The target is a bacterial kynurenine formamidase, possibly just one domain of the full protein.

Target sequence: MIKDISLSVSPEMIVWPNDPLVKIEQKISIKDGAPCNVSNLEMGVHTGTHIDAPFHFIDDGKKIEELNLDTLIGLCYVVAIESENYIKKEHLSKIDFNKYKRILFKTKNSLFYAEAKFNEKFISLSLEATNFLIENKVELIGIDYLSVEGFNSDGTVHREILKNNLVILEGINLIEIEEGEYELICLPLKLVGTDGSPARAILRNI

The binder is a nanobody, numbered sequentially along its chain rather than by an antibody scheme.

Starting sequence: DVQLVESGGGLVQPGGSLRLSCAASESILSKYLIAWYRQGPGEQRELVAVIFIDDKTGYADSVKGRFTISRDNAKNMVYLLMSNLRPEDTAVYYCNRRRREPWGQGTQVTVSS

Modelled complex:
């Protein structure tokens, strides 16, 4: 059974402050007498469910089309975090890092998608938790808001993750997902030369 | 703008049930995230339940397991089924597109023995 953990992309969706807004425009339509329907899409590459490439924070880092596909498909663990502000190192102690190299964080953030505006106080990774994940050879980190890193942070969390060649998956919706083991599939568009890409993220029960 | 009209409130005994309805002025309700909010006396409006564009649902901790949000696109309606009601559920209930102005008039739910 497939569980879609992607955000719907729509003009009303929340984006990171000052990021490009989503525009979806039907250019021609069957209802207007055309032989087909064709739409244009304008959106940022870090909007909705998306993957960050190292190039996002590291100027000579890998670009989105250079990511290892083997990292983007495979066994993952969804960990439920009961915190009001940070994912801390102690929240990670129960994870079997010998088995799981892809970790998805389920927090209260999923409900924040129902707010009118971007929530600046979303739950994010602490630096200590970030370093712990890197030390345990995690290959992919996902979170249920638009960033793994706090709104007022200086980019250190992203840099530590991306310079160590971990994949960042942001903007997933885990509201109907229970803690546990799944197979993750999260493939970005094969965009040439970009710092990120929208992706369709799904979980399969094992 | 899509206007939303709440109905179905009333007086109910503790442990009882009610179904609230949210009717849209246009037949495009399936294109929006819709949520129910409630406001008790002297309180701020709080999120109760949400239904996303793709029909995923979420609930505040205080109502999980007791309330169910659903959507009927054919009838252009969103519902909130409230079961095992408690006195603390007493509030005016509103449906809305993510806390956007203007709010409807709401529908009063009173749980009283």
């Amino acid at each position: 059974m497939i569980k879609d953990i992607s955000l719907s992309v729509s003009p009303e969706m929340i984006v990171w402050p000052n990021d490009p807004l989503v525009k979806i425009e039907q250019k021609i339509s069957i209802k207007d007498g055309a032989p087909c329907n064709v739409s244009n899409l304008e959106m940022g590459v870090h909007t909705g469910t998306h993957i960050d490439a190292p190039f996002h924070f590291i100027d000579d880092g890998k670009k989105i089309e250079e990511l290892n596909l083997d990292t983007l498909i495979g066994l993952c663990y969804v960990v439920a975090i009961e915190s009001e502000n940070y994912i801390k190192k102690e929240h990670l102690s129960k994870i079997d890092f010998n088995k799981y190299k892809r970790i998805l964080f389920k927090t209260k953030n999923s409900l924040f998608y129902a707010e009118a505006k971007f929530n600046e106080k979303f739950i994010s990774l602490s630096l200590e938790a970030t370093n712990f994940l890197i030390e345990n050879k995690v290959e992919l980190i996902g979170i249920d808001y638009l960033s793994v890193e706090g709104f007022n942070s200086d980019g250190t969390v992203h840099r530590e993750i991306l310079k160590n060649n971990l994949v960042i998956l942001e903007g997933i919706n885990l509201i109907e997902i229970e803690e546990g083991e799944y197979e993750l599939i999260c493939l970005p568009l094969k965009l040439v030369g970009t710092d990120g890409s929208p992706a369709r993220a799904i979980l399969r029960n094992i | 703008d899509v206007q939303l009209v709440e109905s179905g409130g009333g007086l109910v005994q503790p442990g009882g049930s009610l179904r609230l309805s949210c009717a849209a002025s246009e037949s495009i309700l399936s294109k929006y995230l819709i949520a129910w909010y409630r406001q008790g006396p002297g309180e701020q409006r709080e999120l109760v339940a949400v239904i996303f564009i793709d029909d995923k649902t979420g609930y505040a901790d205080s109502v999980k397991g007791r309330f169910t949000i659903s959507r009927d696109n054919a009838k252009n309606m969103v519902y909130l089924l409230m079961s095992n009601l408690r006195p603390e559920d007493t509030a005016v209930y509103y449906c809305n597109r993510r806390r956007r102005e203007p709010w409807g008039q709401g529908t009063q739910v009173t749980v009283s023995s």

The site combines a helical stretch of the target (L111, Y113, A114) with strand residue D4 and loop residues S8, E12, E115, A116, I175 and E176, mixing hydrophobic surface with acidic side chains. All structures and binding outcomes here are computed, not measured.

## Candidate 1: L33E

Binder L33, in CDR1, packs against target A114. Predicted effect on affinity: detrimental. The variant has no reliable docked position, plausibly because a carboxylate is costly to bury against an alanine methyl group. The starting design remains the running best.

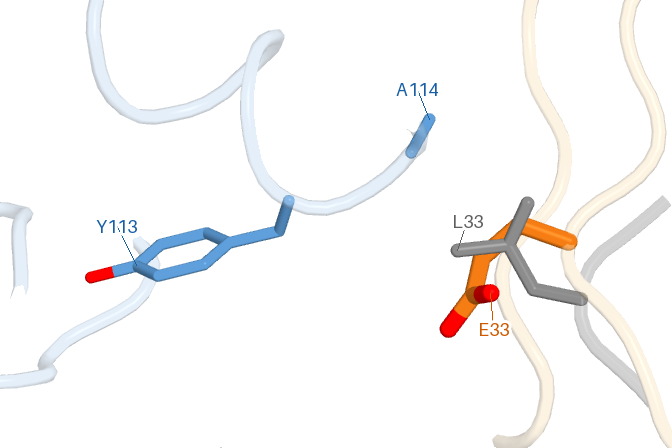
L33E near target Y113 and A114, with the old side chain gray, the new one orange and target residues blue. Each close-up shows one of several predicted models, with close polar atoms joined by dashes; a bond that most other predictions lack is treated as absent in the text.

## Candidate 2: D54Q/R97S

Binder D54, in CDR2, only grazes target S6 and S8, while R97, in CDR3, forms a salt bridge with target E12. The short version: much worse binding is predicted. No convincing complex emerges, and both changes are dropped. Serine cannot keep the salt bridge, but this pair doesn't show which change does the damage.

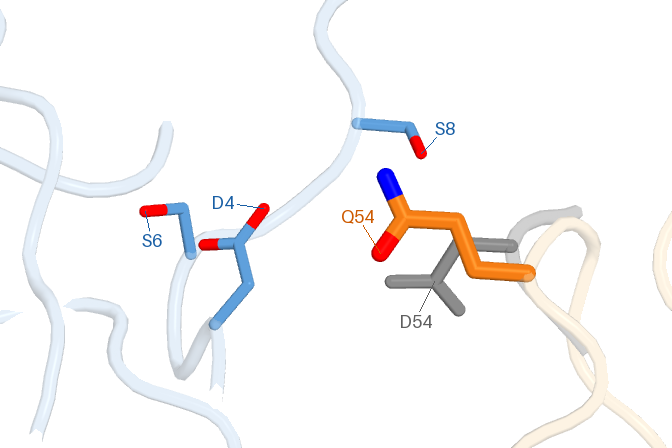
D54Q with target D4, S6 and S8.

## Candidate 3: K31L

Binder K31, in CDR1, has no consistent contact with the target. The modelled interaction keeps about the strength of the running best. Leucine finds no steady partner either, so this position probably lies outside the interface. K31 stays.

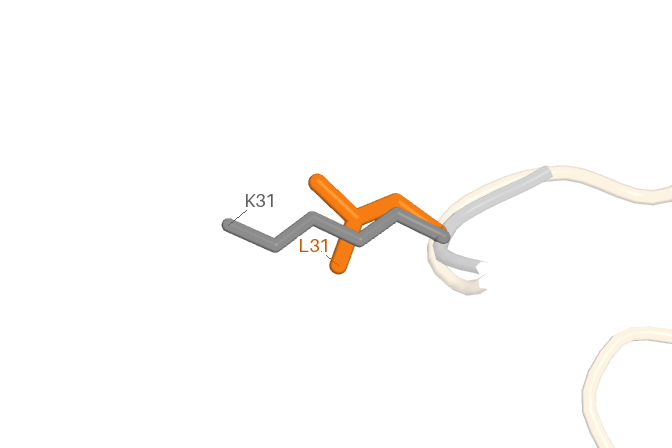
K31L, with no target residue close enough to draw.

## Candidate 4: D54Y

This time binder D54, at the fringe of target S6 and S8, changes alone. Expected effect on affinity: strongly detrimental. The variant cannot be placed with confidence and is discarded. The aspartate's light contacts don't explain so large a loss.

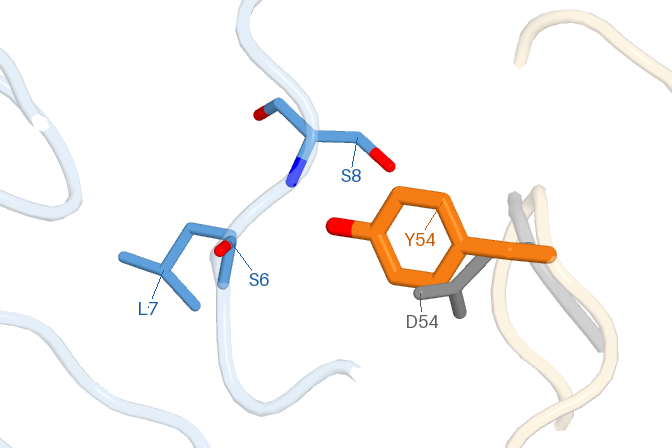
D54Y laid onto the earlier design's pose, beside target S6, L7 and S8.

## Candidate 5: R99G

Binder R99, in CDR3, just brushes target A116. In short, binding is expected to improve, and R99G enters the running best. G99 itself only skims A114 and A116, but neighboring binder R98 gains packing on target I14 and A116 and a hydrogen bond to the A116 backbone. Glycine may free the loop to settle closer.

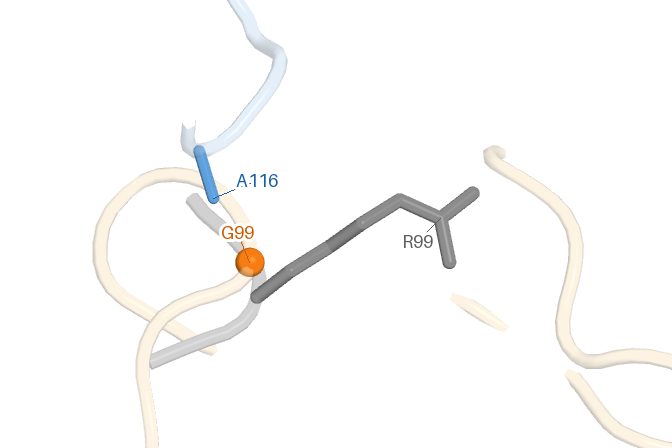
R99G next to target A116.

## Candidate 6: D54S

A small polar residue replaces binder D54, which lightly touches target S6 and S8. The predicted interaction loses a great deal of strength against the running best. No dependable pose is found, and D54 stays. Since serine fares as poorly as tyrosine, excess bulk cannot be the whole explanation.

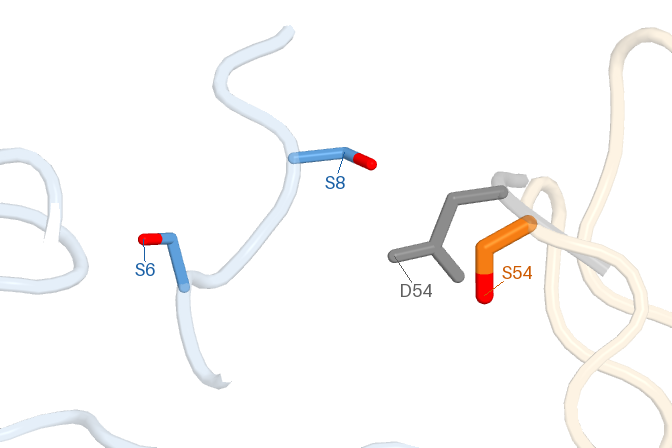
D54S with target S6 and S8.

## Candidate 7: L33I/R98Q

Binder L33 packs on target A114. In CDR3, R98 packs on target I14, A114, E115 and A116 and hydrogen-bonds to the backbones of E12, E115 and A116. Computed effect on affinity: beneficial. Both changes join R99G in the running best.

I33 only grazes Y113 and A114. Q98 gives up E12 and I14 but keeps the packing on A114 through A116, the hydrogen bond to the E115 backbone and a backbone-to-backbone bond with A116. Binder R100 gains packing on A116, while binder Y32 loses its contact with E12, and Y37 and L47 lose theirs with A114. With so much lost, the contacts don't readily explain the gain, and neither change can be credited alone.

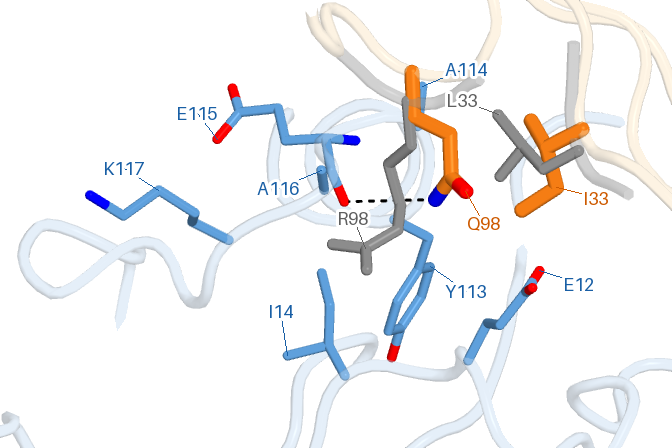
L33I/R98Q with target E12, I14 and the stretch from Y113 to K117.

## Candidate 8: D54W

Binder D54, in marginal contact with target S6 and S8, becomes tryptophan. The short version: predicted binding is far weaker. The docking is uncertain, and the change is dropped. Extra aromatic surface apparently cannot replace what aspartate supplies, perhaps its charge or its influence on the CDR2 turn.

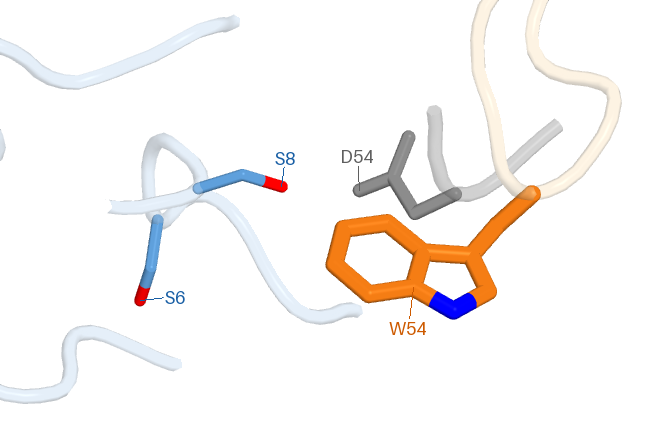
D54W beside target S6 and S8.

## Candidate 9: V50R/G58R

Both positions are in CDR2: binder V50 packs on target A114, and G58 sits at the edge of target L111 and I175. The interaction is predicted to lose much of its strength. No credible pose results, and neither change is kept. Long, charged side chains probably crowd this hydrophobic patch, though either arginine could be responsible.

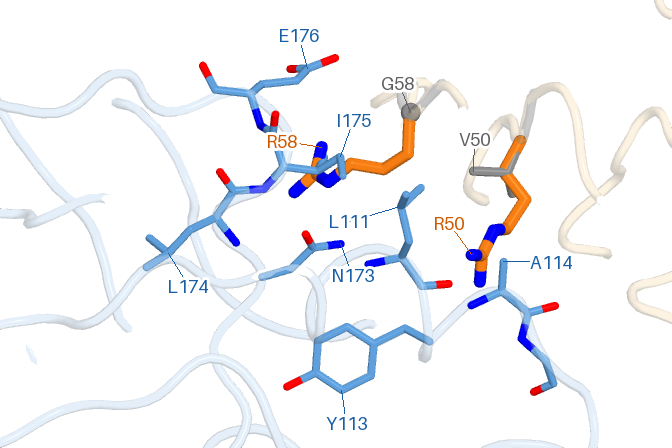
V50R/G58R laid onto the earlier design's pose, with target residues including L111, A114, I175 and E176.

## Candidate 10: V50I

Binder V50, resting on target A114, grows by one carbon. Modelled effect on affinity: detrimental. I50 still packs on A114, and binder F52 gains packing on target I175, so the contacts don't account for the loss. The space may simply suit valine better than anything larger, and V50 stays.

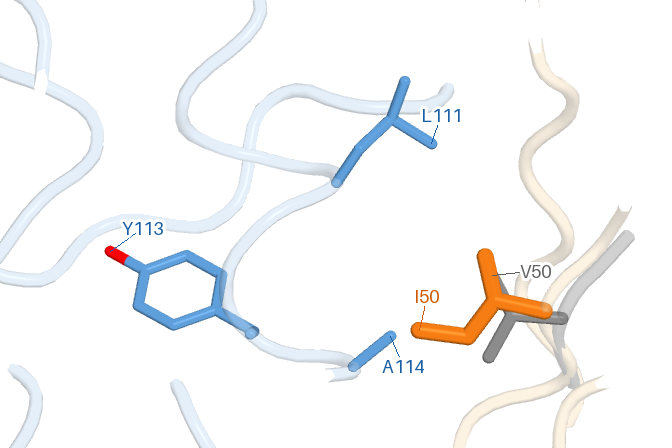
V50I with target L111, Y113 and A114.

## Candidate 11: F52Q

Binder F52, in CDR2, packs on target Y113. Put briefly, binding is expected to be much worse. The variant has no well-defined placement and is set aside. A flexible polar amide is probably a poor substitute for a nonpolar ring against Y113.

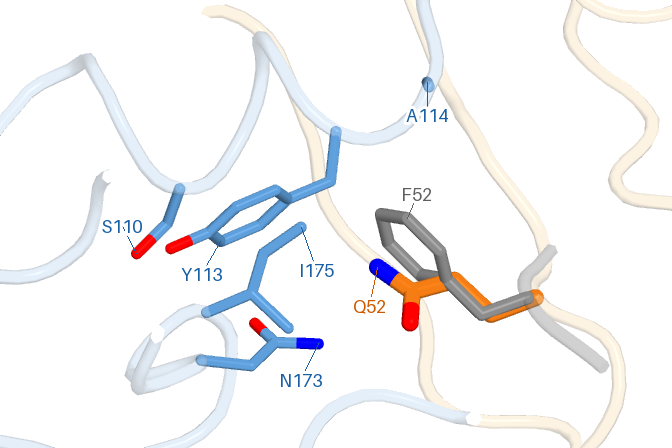
F52Q among target S110, Y113, A114, N173 and I175.

## Candidate 12: F52Y

Binder F52 keeps the ring that packs on target Y113 and adds a hydroxyl. The computed interaction loses strength against the running best, so F52 stays. Y52 hydrogen-bonds to the target S110 backbone in place of the Y113 packing. Elsewhere, binder Y32 packs on E12, I33 packs on A114, and R100 bonds to the E12 backbone. These gains don't compensate, perhaps because the hydroxyl is costly to bury.

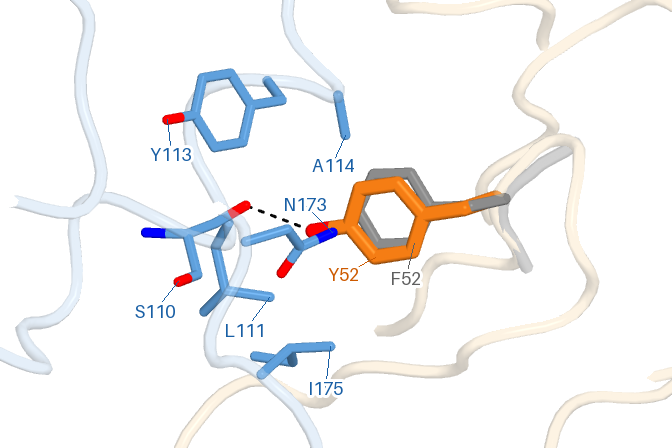
F52Y with target S110, L111, Y113, A114, N173 and I175.

## Candidate 13: Y59D

Binder Y59, in CDR2, makes only glancing contact with target L111. Effect on affinity: essentially none expected. D59 is just as peripheral, which may explain the tolerance. Binder I33 gains packing on A114 and framework D61 forms a salt bridge with target K108, without a net benefit. The change is not carried forward.

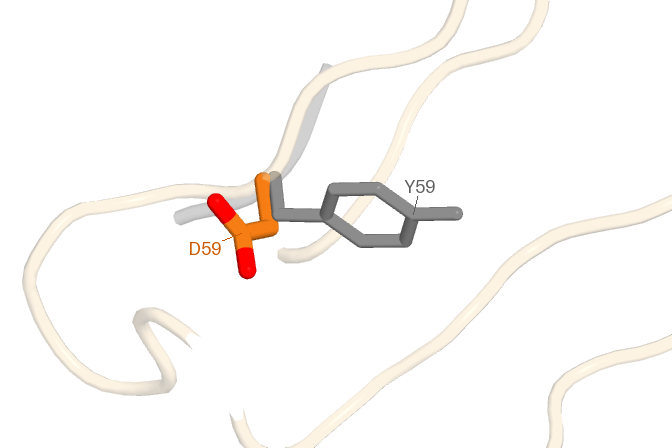
Y59D, with no target residue near enough to be shown.

## Candidate 14: D54K

This change reverses the charge of binder D54, at the margin of target S6 and S8. The short version: modelled binding is far worse. No trustworthy complex is obtained, and D54 is retained. Neutral replacements also fare badly, so losing aspartate probably matters more than adding a positive charge.

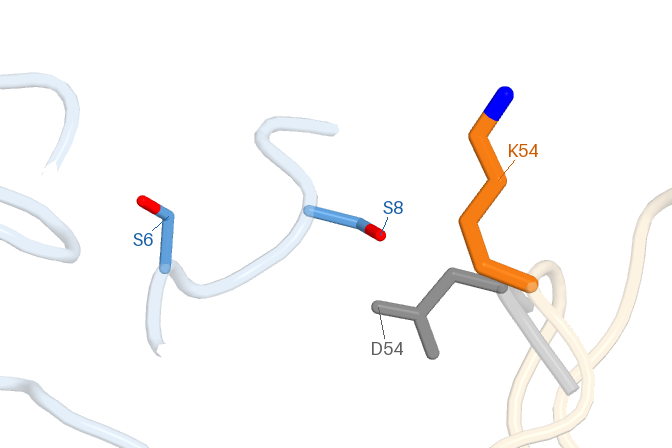
D54K laid onto the earlier design's pose, near target S6 and S8.

## Candidate 15: D54Y/R100N

Binder D54 skims target S6 and S8, and R100, in CDR3, packs on target A116. The predicted interaction is far weaker than that of the running best. The pose is unresolved, and both changes are dropped. D54Y already caused a large loss alone, so this says little about R100N.

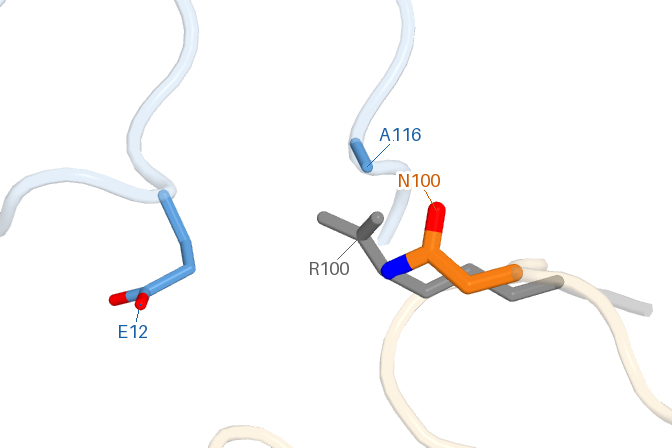
R100N with target E12 and A116.

## Candidate 16: I53D

Binder I53, in CDR2, packs against target S8. Predicted effect on affinity: beneficial, and I53D is added to the running best. D53 hydrogen-bonds to S8, which suggests that this serine prefers a polar partner to a hydrocarbon. The framework also engages more: binder Y37 packs on and hydrogen-bonds to target E115, and L47 regains its packing on A114.

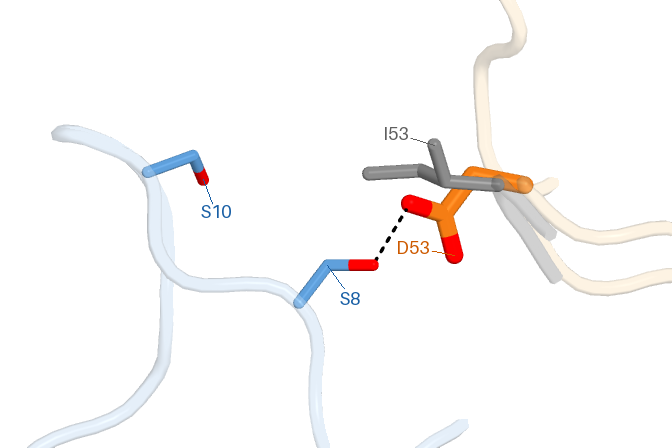
I53D beside target S8 and S10.

## Candidate 17: F52Y/Y59E

Binder F52 now packs on both target Y113 and I175, while Y59 just reaches target L111. In brief, binding is predicted to be worse, and neither change is kept. Y52 retains both packing contacts and bonds to the S110 backbone, and E59 stays peripheral, but binder L47 loses its packing on L111 and A114. F52Y was unfavorable alone, making it the likelier cause, although Y59E is not tested separately.

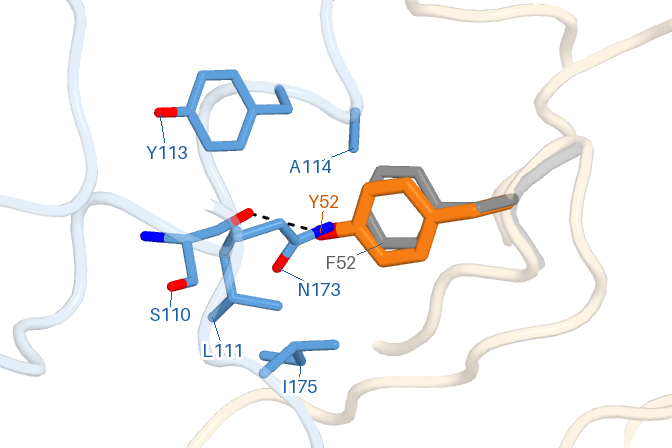
F52Y among target S110, L111, Y113, A114, N173 and I175.

## The overall best

Candidate 16 is the best design, carrying L33I/I53D/R98Q/R99G. It is predicted to bind far better than the start, with moderate confidence in the modelled interface.

Final sequence: DVQLVESGGGLVQPGGSLRLSCAASESILSKYIIAWYRQGPGEQRELVAVIFDDDKTGYADSVKGRFTISRDNAKNMVYLLMSNLRPEDTAVYYCNRQGREPWGQGTQVTVSS

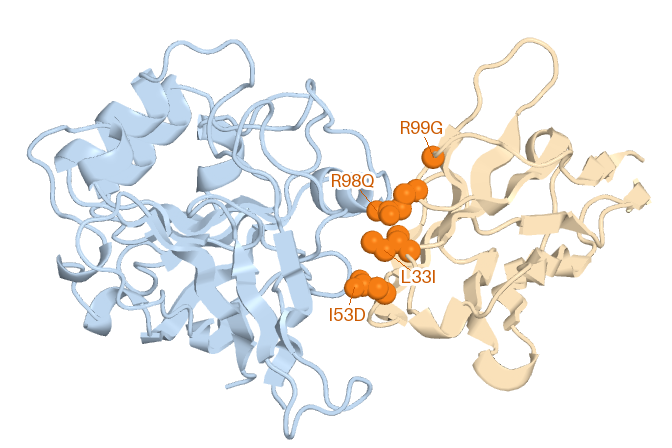
The whole final complex, with the target pale blue, the binder pale orange and side chains that differ from the start as orange spheres.

## What this target wants

The predictions favor a close-fitting hydrophobic center, with binder L47 on target L111 and A114, valine at 50 on A114, and phenylalanine at 52 on Y113 and I175. Around it, they favor a hydrogen-bonding aspartate at 53 facing S8, and aspartate at 54 despite its minimal contact. In CDR3, glycine at 99 is favored, while Q98, supported only together with I33, lies along target A114 through A116.

The final model also uses salt bridges from binder R97 to target E12 and from D61 to K108, along with contacts from Y37 to E115, R100 to A116, and K56 and T57 to the D4, I175 and E176 region. None of these binder residues is changed in isolation, so their individual worth is uncertain.

The predictions argue against replacing D54, enlarging V50, adding polarity at 52 or putting glutamate at 33. Positions 31 and 59 each tolerate a very different side chain, with no expected gain.